# Shaping a minibinder against an archease domain

The target is an archease domain-containing protein from the Terrabacteria group, and the sequence used here may be a single domain of it.

Target sequence: MLIQPYEVIEHTADVGIIAYGRSLEELFANAAVGMMSFLIDLASVRLSQQRTVTADADDREGLLIAWLNELLVLLNADGFVPGRFTVRDLTDTRLRADVAGEPVDPTRHRFHLDVKAATYHTLEIKQDGLWQARVIFDV

The site combines an exposed helix face with neighboring strands and loops, mixing small nonpolar side chains with acidic ones. The binder is a helical miniprotein of 78 residues.

Starting binder sequence: SREEVEAIVKRFRELIREAIREYGLEGNEEVLEEIRKAAKEYEEKIRKAADDIGRAERLARYYFDRLQSDLRKAARAQ

The predicted pose of the binder on its target:
Amino acid sequence: MLIQPYEVIEHTADVGIIAYGRSLEELFANAAVGMMSFLIDLASVRLSQQRTVTADADDREGLLIAWLNELLVLLNADGFVPGRFTVRDLTDTRLRADVAGEPVDPTRHRFHLDVKAATYHTLEIKQDGLWQARVIFDV
Amino acid sequence: SREEVEAIVKRFRELIREAIREYGLEGNEEVLEEIRKAAKEYEEKIRKAADDIGRAERLARYYFDRLQSDLRKAARAQ
Repeated sequence: MLIQPYEVIEHTADVGIIAYGRSLEELFANAAVGMMSFLIDLASVRLSQQRTVTADADDREGLLIAWLNELLVLLNADGFVPGRFTVRDLTDTRLRADVAGEPVDPTRHRFHLDVKAATYHTLEIKQDGLWQARVIFDV
Repeated sequence: SREEVEAIVKRFRELIREAIREYGLEGNEEVLEEIRKAAKEYEEKIRKAADDIGRAERLARYYFDRLQSDLRKAARAQ
């Protein structure tokens, strides 16, 4: 079944997404796609390298935020542009994911909107047919 | 080295204190408690990068930018 992975939402000065998934693993991956798509055209990111990303939190909502913010750390501190996301081990409090991408290349990568963080503002994860999550970003 | 990363953490804490003053938030205990909790977590992550001082510096900058954004929003709300 093909699904729309996310849609962009805007409210006042904030930007955000509603992400969708047939599973929570897919939902978390699609949220990452939606977030990174604000920063860069993901089709331009070569998938030449892989990183393992882990995150922990007290609940599922916190885990989604921790996951997304770890990707921003990967970009900003490690200089690695994530382009594809496979969430492997997901509980309500922990995840492990394989992240494919490449080192930042200032001559090829064009970054657009600077996303500083995923936030708890109006954060919601629910299942209504598909899993869905609303995430607002600090820009 | 440990000495270098502790200097980075010390500077990170100094920048946070300066930002709190600049935004006029010294009397807002609710905000200060939230900032202290986040900063403690960020300091632990910065310290874990002691073997790569360049990374530790980039982490400290990234985490400070996140806290500064939180402070700016809190200042607008008061």

All structures and outcomes here are predicted by computation, and none has been checked by experiment.

At the start, binder helix 3 lies across target Leu72, Val73, Asn76 and Ala77. Salt bridges join binder Lys45, Arg55 and Lys73 to target Glu70, Asp78 and Asp138, respectively. Each round makes substitutions in the parent, the best design so far, and is compared with it.

## Helix 3 and the adjoining face of helix 2

In round 1, if D65Q+R66I is made, the binder is predicted to bind worse. Binder Gln65 reaches the backbone of target Asn76, where aspartate had no stable partner, and binder position 66 trades target Ala117 for Lys116. The binder shifts, however, and its Arg55 and Arg58 give up bonds to target Asp78 and Ala77 to pair with target Glu70. The new contacts may not repay that displacement.

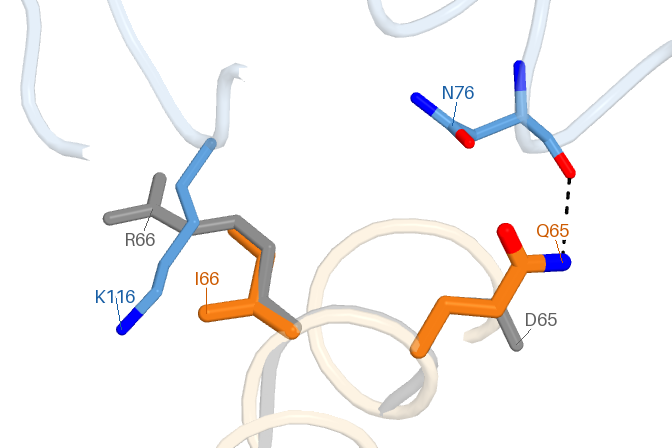
D65Q+R66I near target Asn76 and Lys116, with the old binder overlaid on the new pose, old side chains gray, new ones orange and target residues blue. Here and below, any dashes link polar atoms that lie close in one sampled model; the text follows the consensus of the predictions, so the two can differ.

If we introduce E41R in round 2, we can expect looser binding. Binder Glu41, on helix 2, has no lasting contact in this parent, and the arginine variant cannot be placed reliably on the target, so contacts do not explain the decline.

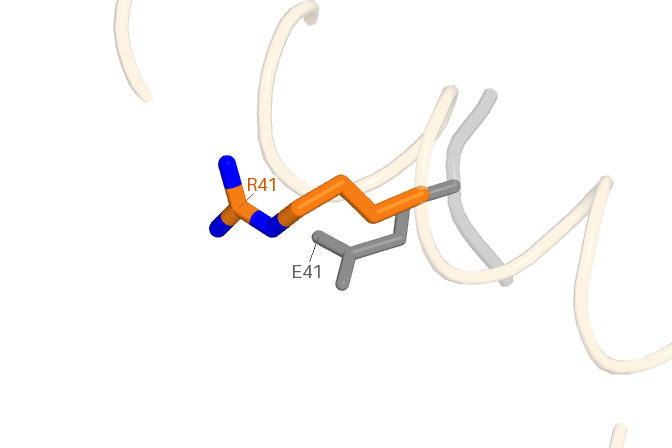
E41R, with no target residue near enough to draw.

Round 3 brings D65Q+K73M, and the predicted outcome is a loss of affinity. Binder Gln65 only grazes target Lys116, while binder Met73 rests against target Asp138 without lysine's salt bridge. Binder Arg72 picks up that pairing, so lost charge is at most a partial explanation.

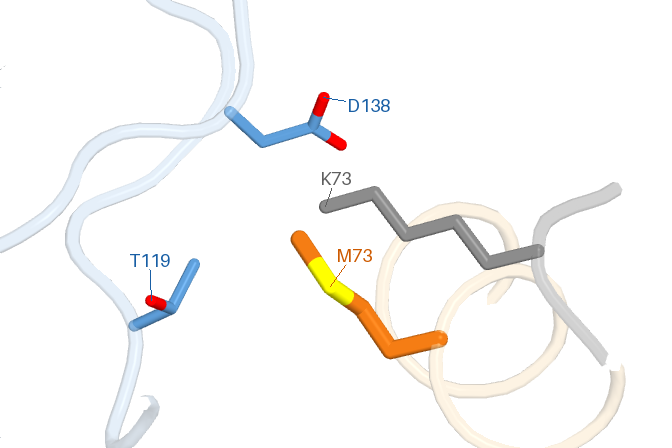
K73M beside target Thr119 and Asp138.

In round 4, the Y62V+R66I variant is predicted to perform better than the parent. Binder Val62 keeps tyrosine's contacts with target Val73 and Asn76 but releases target Leu72 and the Lys116 backbone. Binder Ile66 retains target Ala117 and adds Asn69. The pose moves, pairing binder Lys37 with target Asp58 and binder Tyr63 with target Glu70. Compact nonpolar side chains may let helix 3 seat better, though neither substitution earns the credit alone. Both are carried forward.

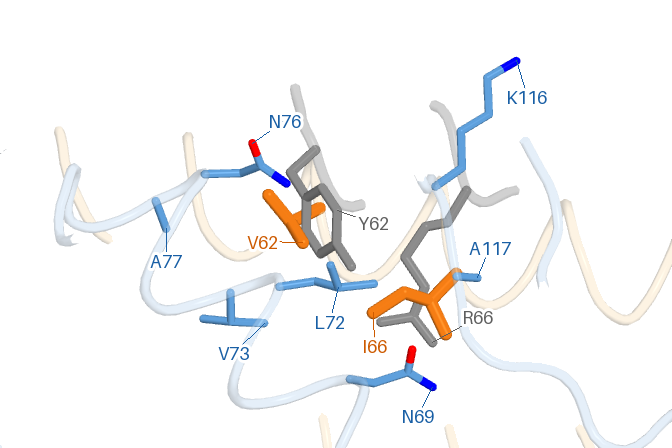
Y62V+R66I among target Asn69, Leu72, Val73, Asn76, Ala77, Lys116 and Ala117.

## Along the target helix

For the L59E+I66V variant of round 5, modelled affinity declines sharply. In the parent, binder Leu59 covers target Ala77, and binder Ile66 meets target Asn69 and Ala117. The variant has no dependable placement. Putting a carboxylate by a nonpolar patch and shortening the isoleucine are both plausible costs.

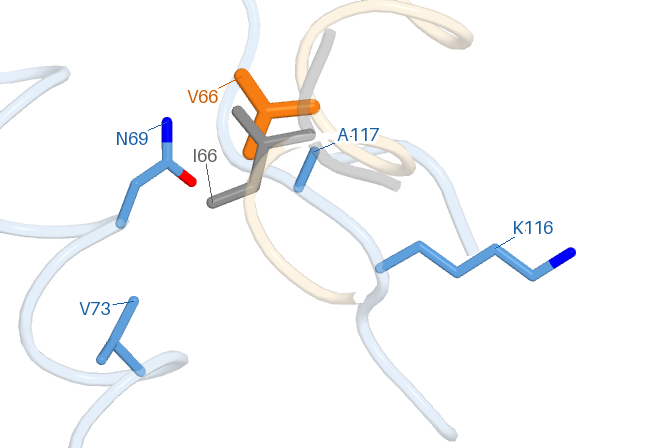
I66V with target Asn69, Val73, Lys116 and Ala117.

When it comes to R58L, in round 6, predicted binding gets much worse. Binder Leu58 still touches target Ala77 but cannot donate arginine's hydrogen bond to its backbone. New helix 2 contacts with target Tyr120 and Thr54 do not compensate, which suggests that this end of the target helix favors a polar partner.

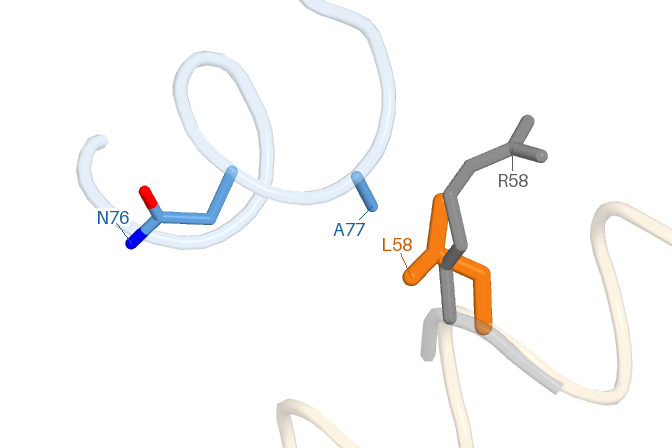
R58L next to target Asn76 and Ala77.

If K45L is made, as in round 7, the binder is expected to bind less well. Binder Lys45 pairs with target Glu70, whereas leucine finds no stable partner. Binder Tyr63, Asp70 and Lys73 also lose polar interactions, so the lysine may help align the wider interface.

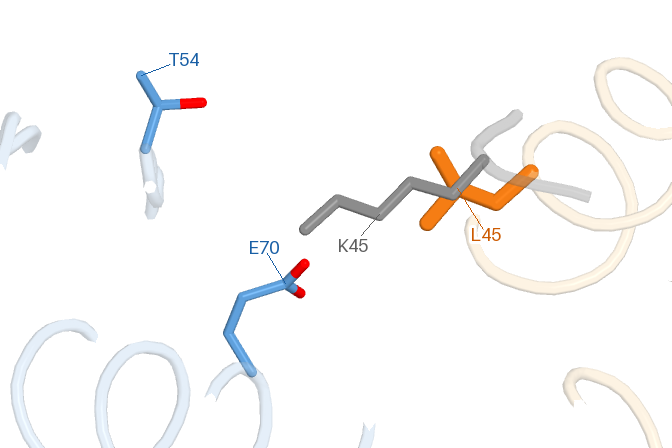
K45L with target Thr54 and Glu70.

With R58Y+K73M introduced in round 8, we see steady predicted binding, and the parent is retained. Binder Tyr58 stays against target Ala77 and moves the backbone hydrogen bond to target Asn76, consistent with a need for a donor here. Binder Met73 loses salt bridges to target Asp14 and Asp138 but preserves packing with target Thr119, His121 and Asp138.

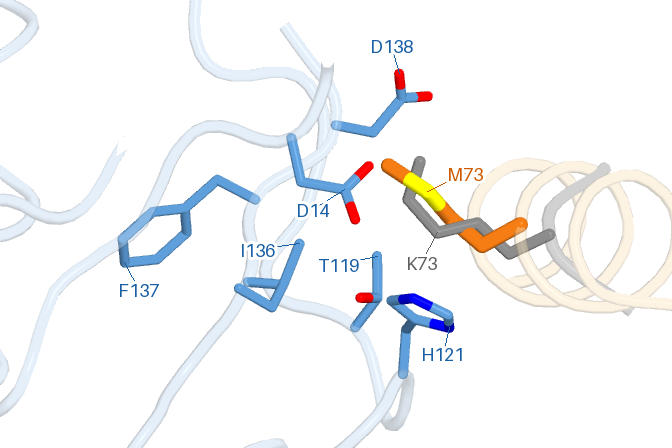
K73M among target Asp14, Thr119, His121, Ile136, Phe137 and Asp138.

## Around target Asp138 and Tyr120

Round 9 tests R72K, with no change in affinity predicted. Binder Lys72 keeps the salt bridge to target Asp138 and avoids arginine's close approach to the positive target Lys116. Polar contacts lost at binder Tyr63 and Lys73 may offset that relief. The parent keeps arginine.

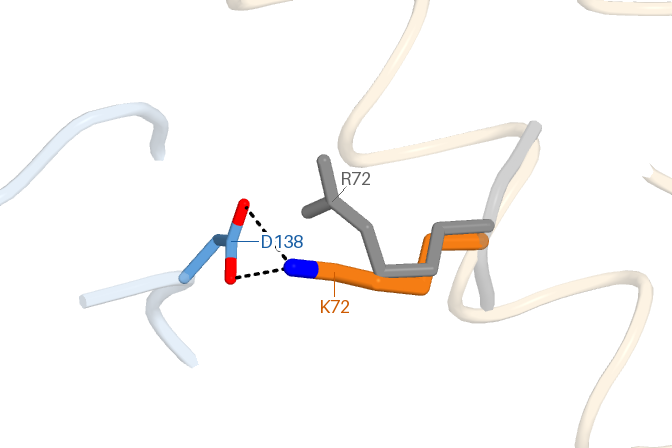
R72K facing target Asp138.

In round 10, the D70N variant is predicted to perform far better than the parent. Binder Asp70 already hydrogen bonds to the backbone of target Tyr120. Asparagine keeps that bond, adds one to the target Ala118 backbone, and settles against target Thr119 and Tyr120, while binder Glu34 also reaches that tyrosine. A neutral amide can both donate and accept hydrogen bonds and is easier to bury than a carboxylate, which probably explains the gain. This becomes the parent.

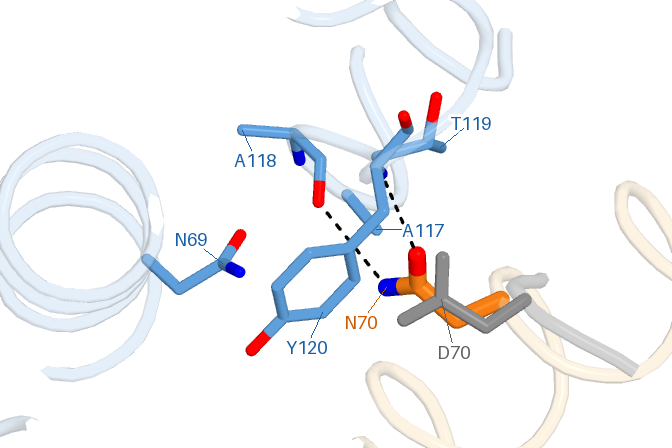
D70N with target Asn69, Ala117, Ala118, Thr119 and Tyr120.

For E34Q+L59F, in round 11, computed affinity holds steady. Binder Gln34 leans on target Tyr120 as glutamate does. Binder Phe59 turns leucine's glancing contact into packing against target Val73, Ala77 and Asp78, yet the pair brings no net benefit and is not kept.

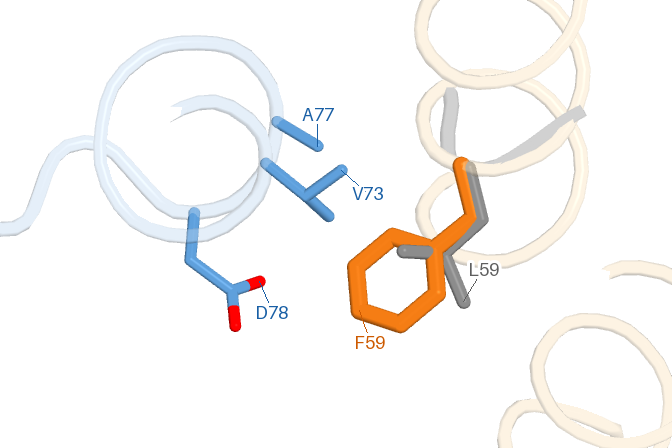
L59F beside target Val73, Ala77 and Asp78.

## Helix 2 and the target's acidic edge

With E34N+E41R, in round 12, predicted binding gets better, and both substitutions join the parent. Binder Asn34 maintains the contact with target Tyr120. Binder Glu41 by now sits near the like-charged target Asp56, and arginine removes that mismatch while lying against target Asp56 and Ala57. Charge relief is a plausible cause, although it is not isolated. E41R alone is unfavorable in round 2, so its value seems to depend on the pose or on accompanying substitutions.

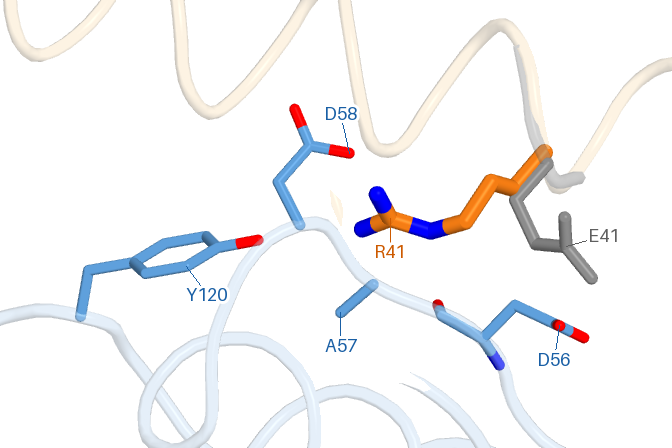
E41R with target Asp56, Ala57, Asp58 and Tyr120.

If K45Y+K73M is made, in round 13, the binder is predicted to bind equally well, and the parent stands. Binder Tyr45 exchanges lysine's bonds to target Thr54 and Glu70 for a hydrogen bond to target Asp56 and packing against that glutamate. Binder Met73 packs more broadly while binder Arg76 takes over the salt bridge to target Asp14. Replacement contacts may cover both losses.

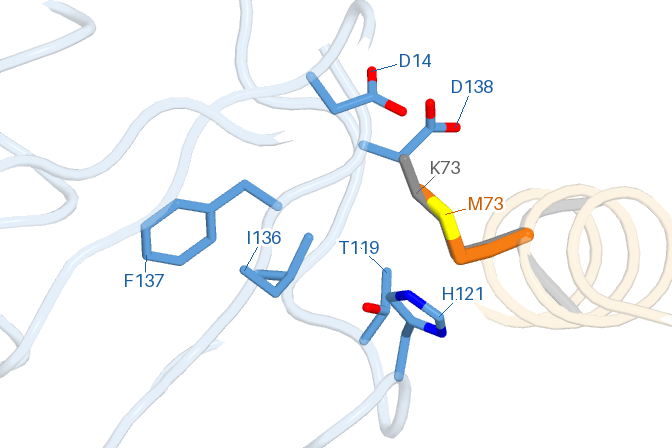
K73M surrounded by target Asp14, Thr119, His121, Ile136, Phe137 and Asp138.

If we introduce A38L+Y42W in round 14, the prediction is looser binding. Binder Leu38 presses on target Tyr120, which alanine only brushes, but binder Asn34 loses its hold there. Binder Trp42 lacks even tyrosine's faint contacts with target Asn69 and Glu70. The added bulk appears to displace contacts without extending the interface.

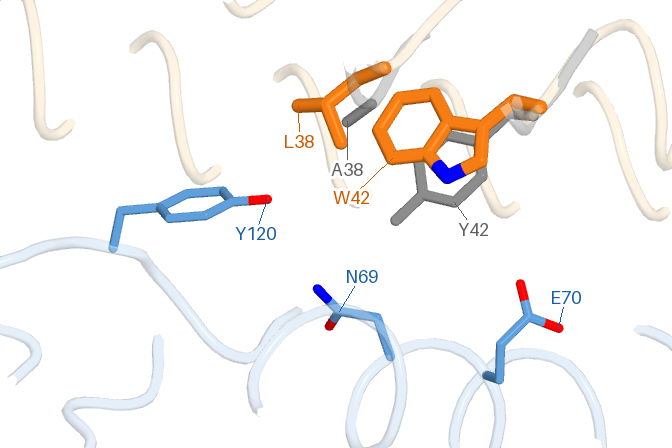
A38L+Y42W near target Asn69, Glu70 and Tyr120.

Round 15 restores two starting residues with R41E+V62Y, and the predicted outcome is a large loss of affinity. Binder position 41 leaves target Asp56 and Ala57, while binder Tyr62 regains target Leu72 and the Lys116 backbone. The pose shifts, and binder Asn34, Lys37 and Lys45 all lose contacts. Tyrosine's richer local contacts may come at the expense of helix 2, though the glutamate could share the blame.

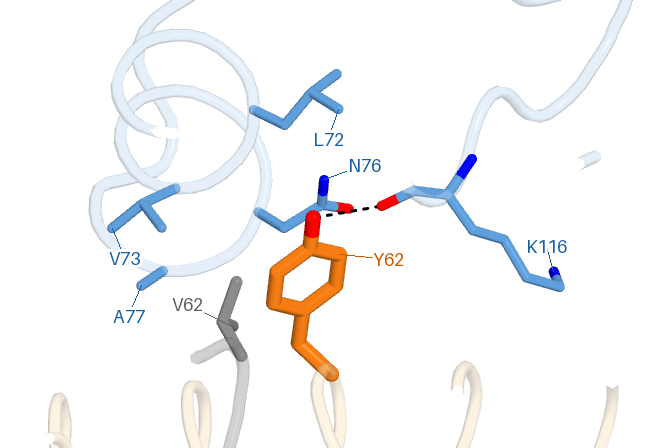
V62Y with target Leu72, Val73, Asn76, Ala77 and Lys116.

In round 16, the N34R variant is modelled as performing on par with the parent. Binder Arg34 keeps the packing against target Tyr120 and adds a salt bridge to target Asp59. Such a bridge may gain little in competition with water. Asparagine stays.

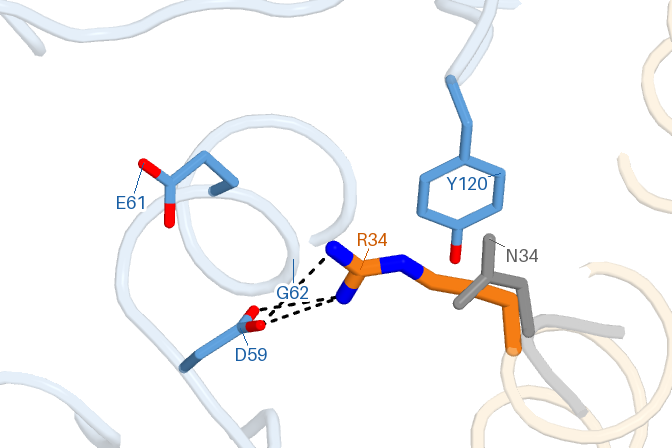
N34R near target Asp59, Glu61, Gly62 and Tyr120.

## The helix end at target Ala77

For R58K, in round 17, predicted affinity is unchanged, and so is the parent. Binder Lys58 touches target Ala77 without arginine's backbone hydrogen bond. Losing that bond therefore cannot by itself explain round 6. A positive charge near the helix's terminal carbonyls may serve equally well.

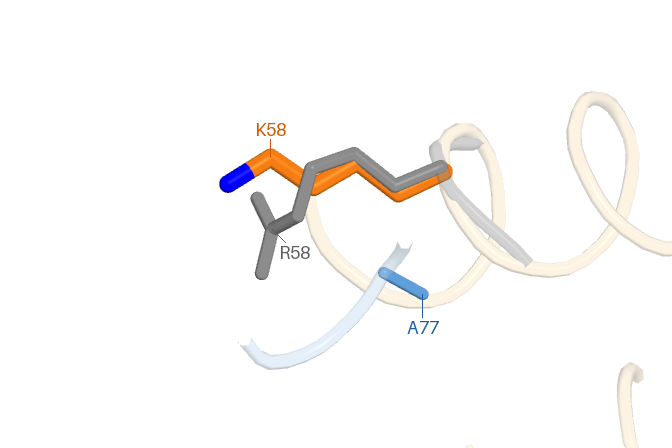
R58K beside target Ala77.

When it comes to R58Q+L59D, in round 18, predicted binding gets much worse. Binder Gln58 preserves both the packing and the hydrogen bond at target Ala77. Binder Asp59 skims that alanine but loses leucine's light touch on target Val73, and binder Lys45 and Tyr63 lose contacts with target Thr54 and Glu70. As in round 5, an acid at binder position 59 is suspect, but neither round isolates it.

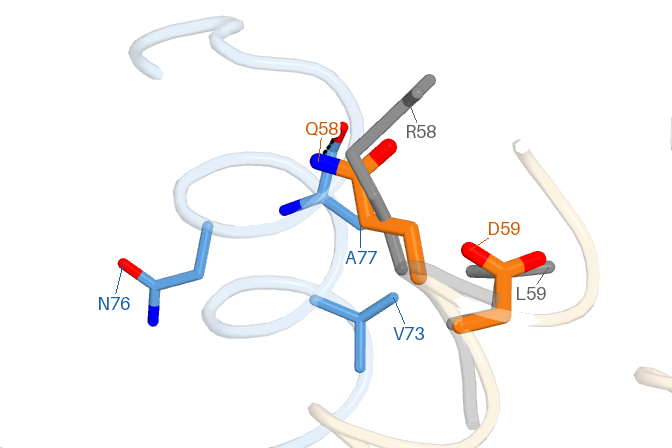
R58Q+L59D with target Val73, Asn76 and Ala77.

## The whole interface

The best design comes from round 12 and carries E34N+E41R+Y62V+R66I+D70N. It is predicted to bind far better than the starting binder, and its interface is modelled with confidence.

Final binder sequence: SREEVEAIVKRFRELIREAIREYGLEGNEEVLENIRKAAKRYEEKIRKAADDIGRAERLARVYFDILQSNLRKAARAQ

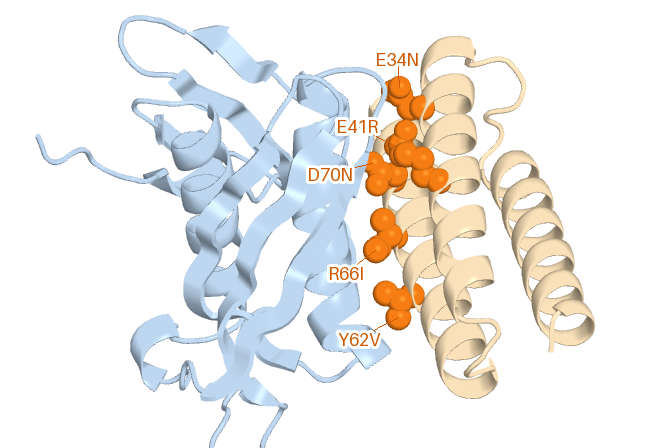
The final complex, with the target pale blue, the binder pale orange and side chains that differ from the start shown as orange spheres.

The predictions most clearly favor a neutral amide at binder position 70, where asparagine bonds to the backbone of target Ala118 and Tyr120. They also favor compact nonpolar side chains at binder positions 62 and 66, taken together, against the target helix and target Ala117. Binder position 58 appears to need a hydrogen bond donor or a positive charge.

Around this center, the favored binder meets target acids with basic side chains: binder Lys37, Arg41 and Lys45 face target Asp58, Asp56 and Glu70, and binder Arg55, Arg72 and Lys73 face target Asp78, Asp138 and Asp14. The hydroxyls of binder Tyr63 and Ser69 add bonds to target Glu70 and Asp138. Binder position 34 accepts varied polar residues, and position 73 can tolerate methionine in some combinations.

In the binder, the predictions argue against leucine at positions 45 or 58 and, on evidence from paired substitutions, against an acid at 59, added bulk at 38 and 42, and a joint return to Glu41 and Tyr62. Overall, they favor a pose that keeps both binder helices 2 and 3 engaged with the target.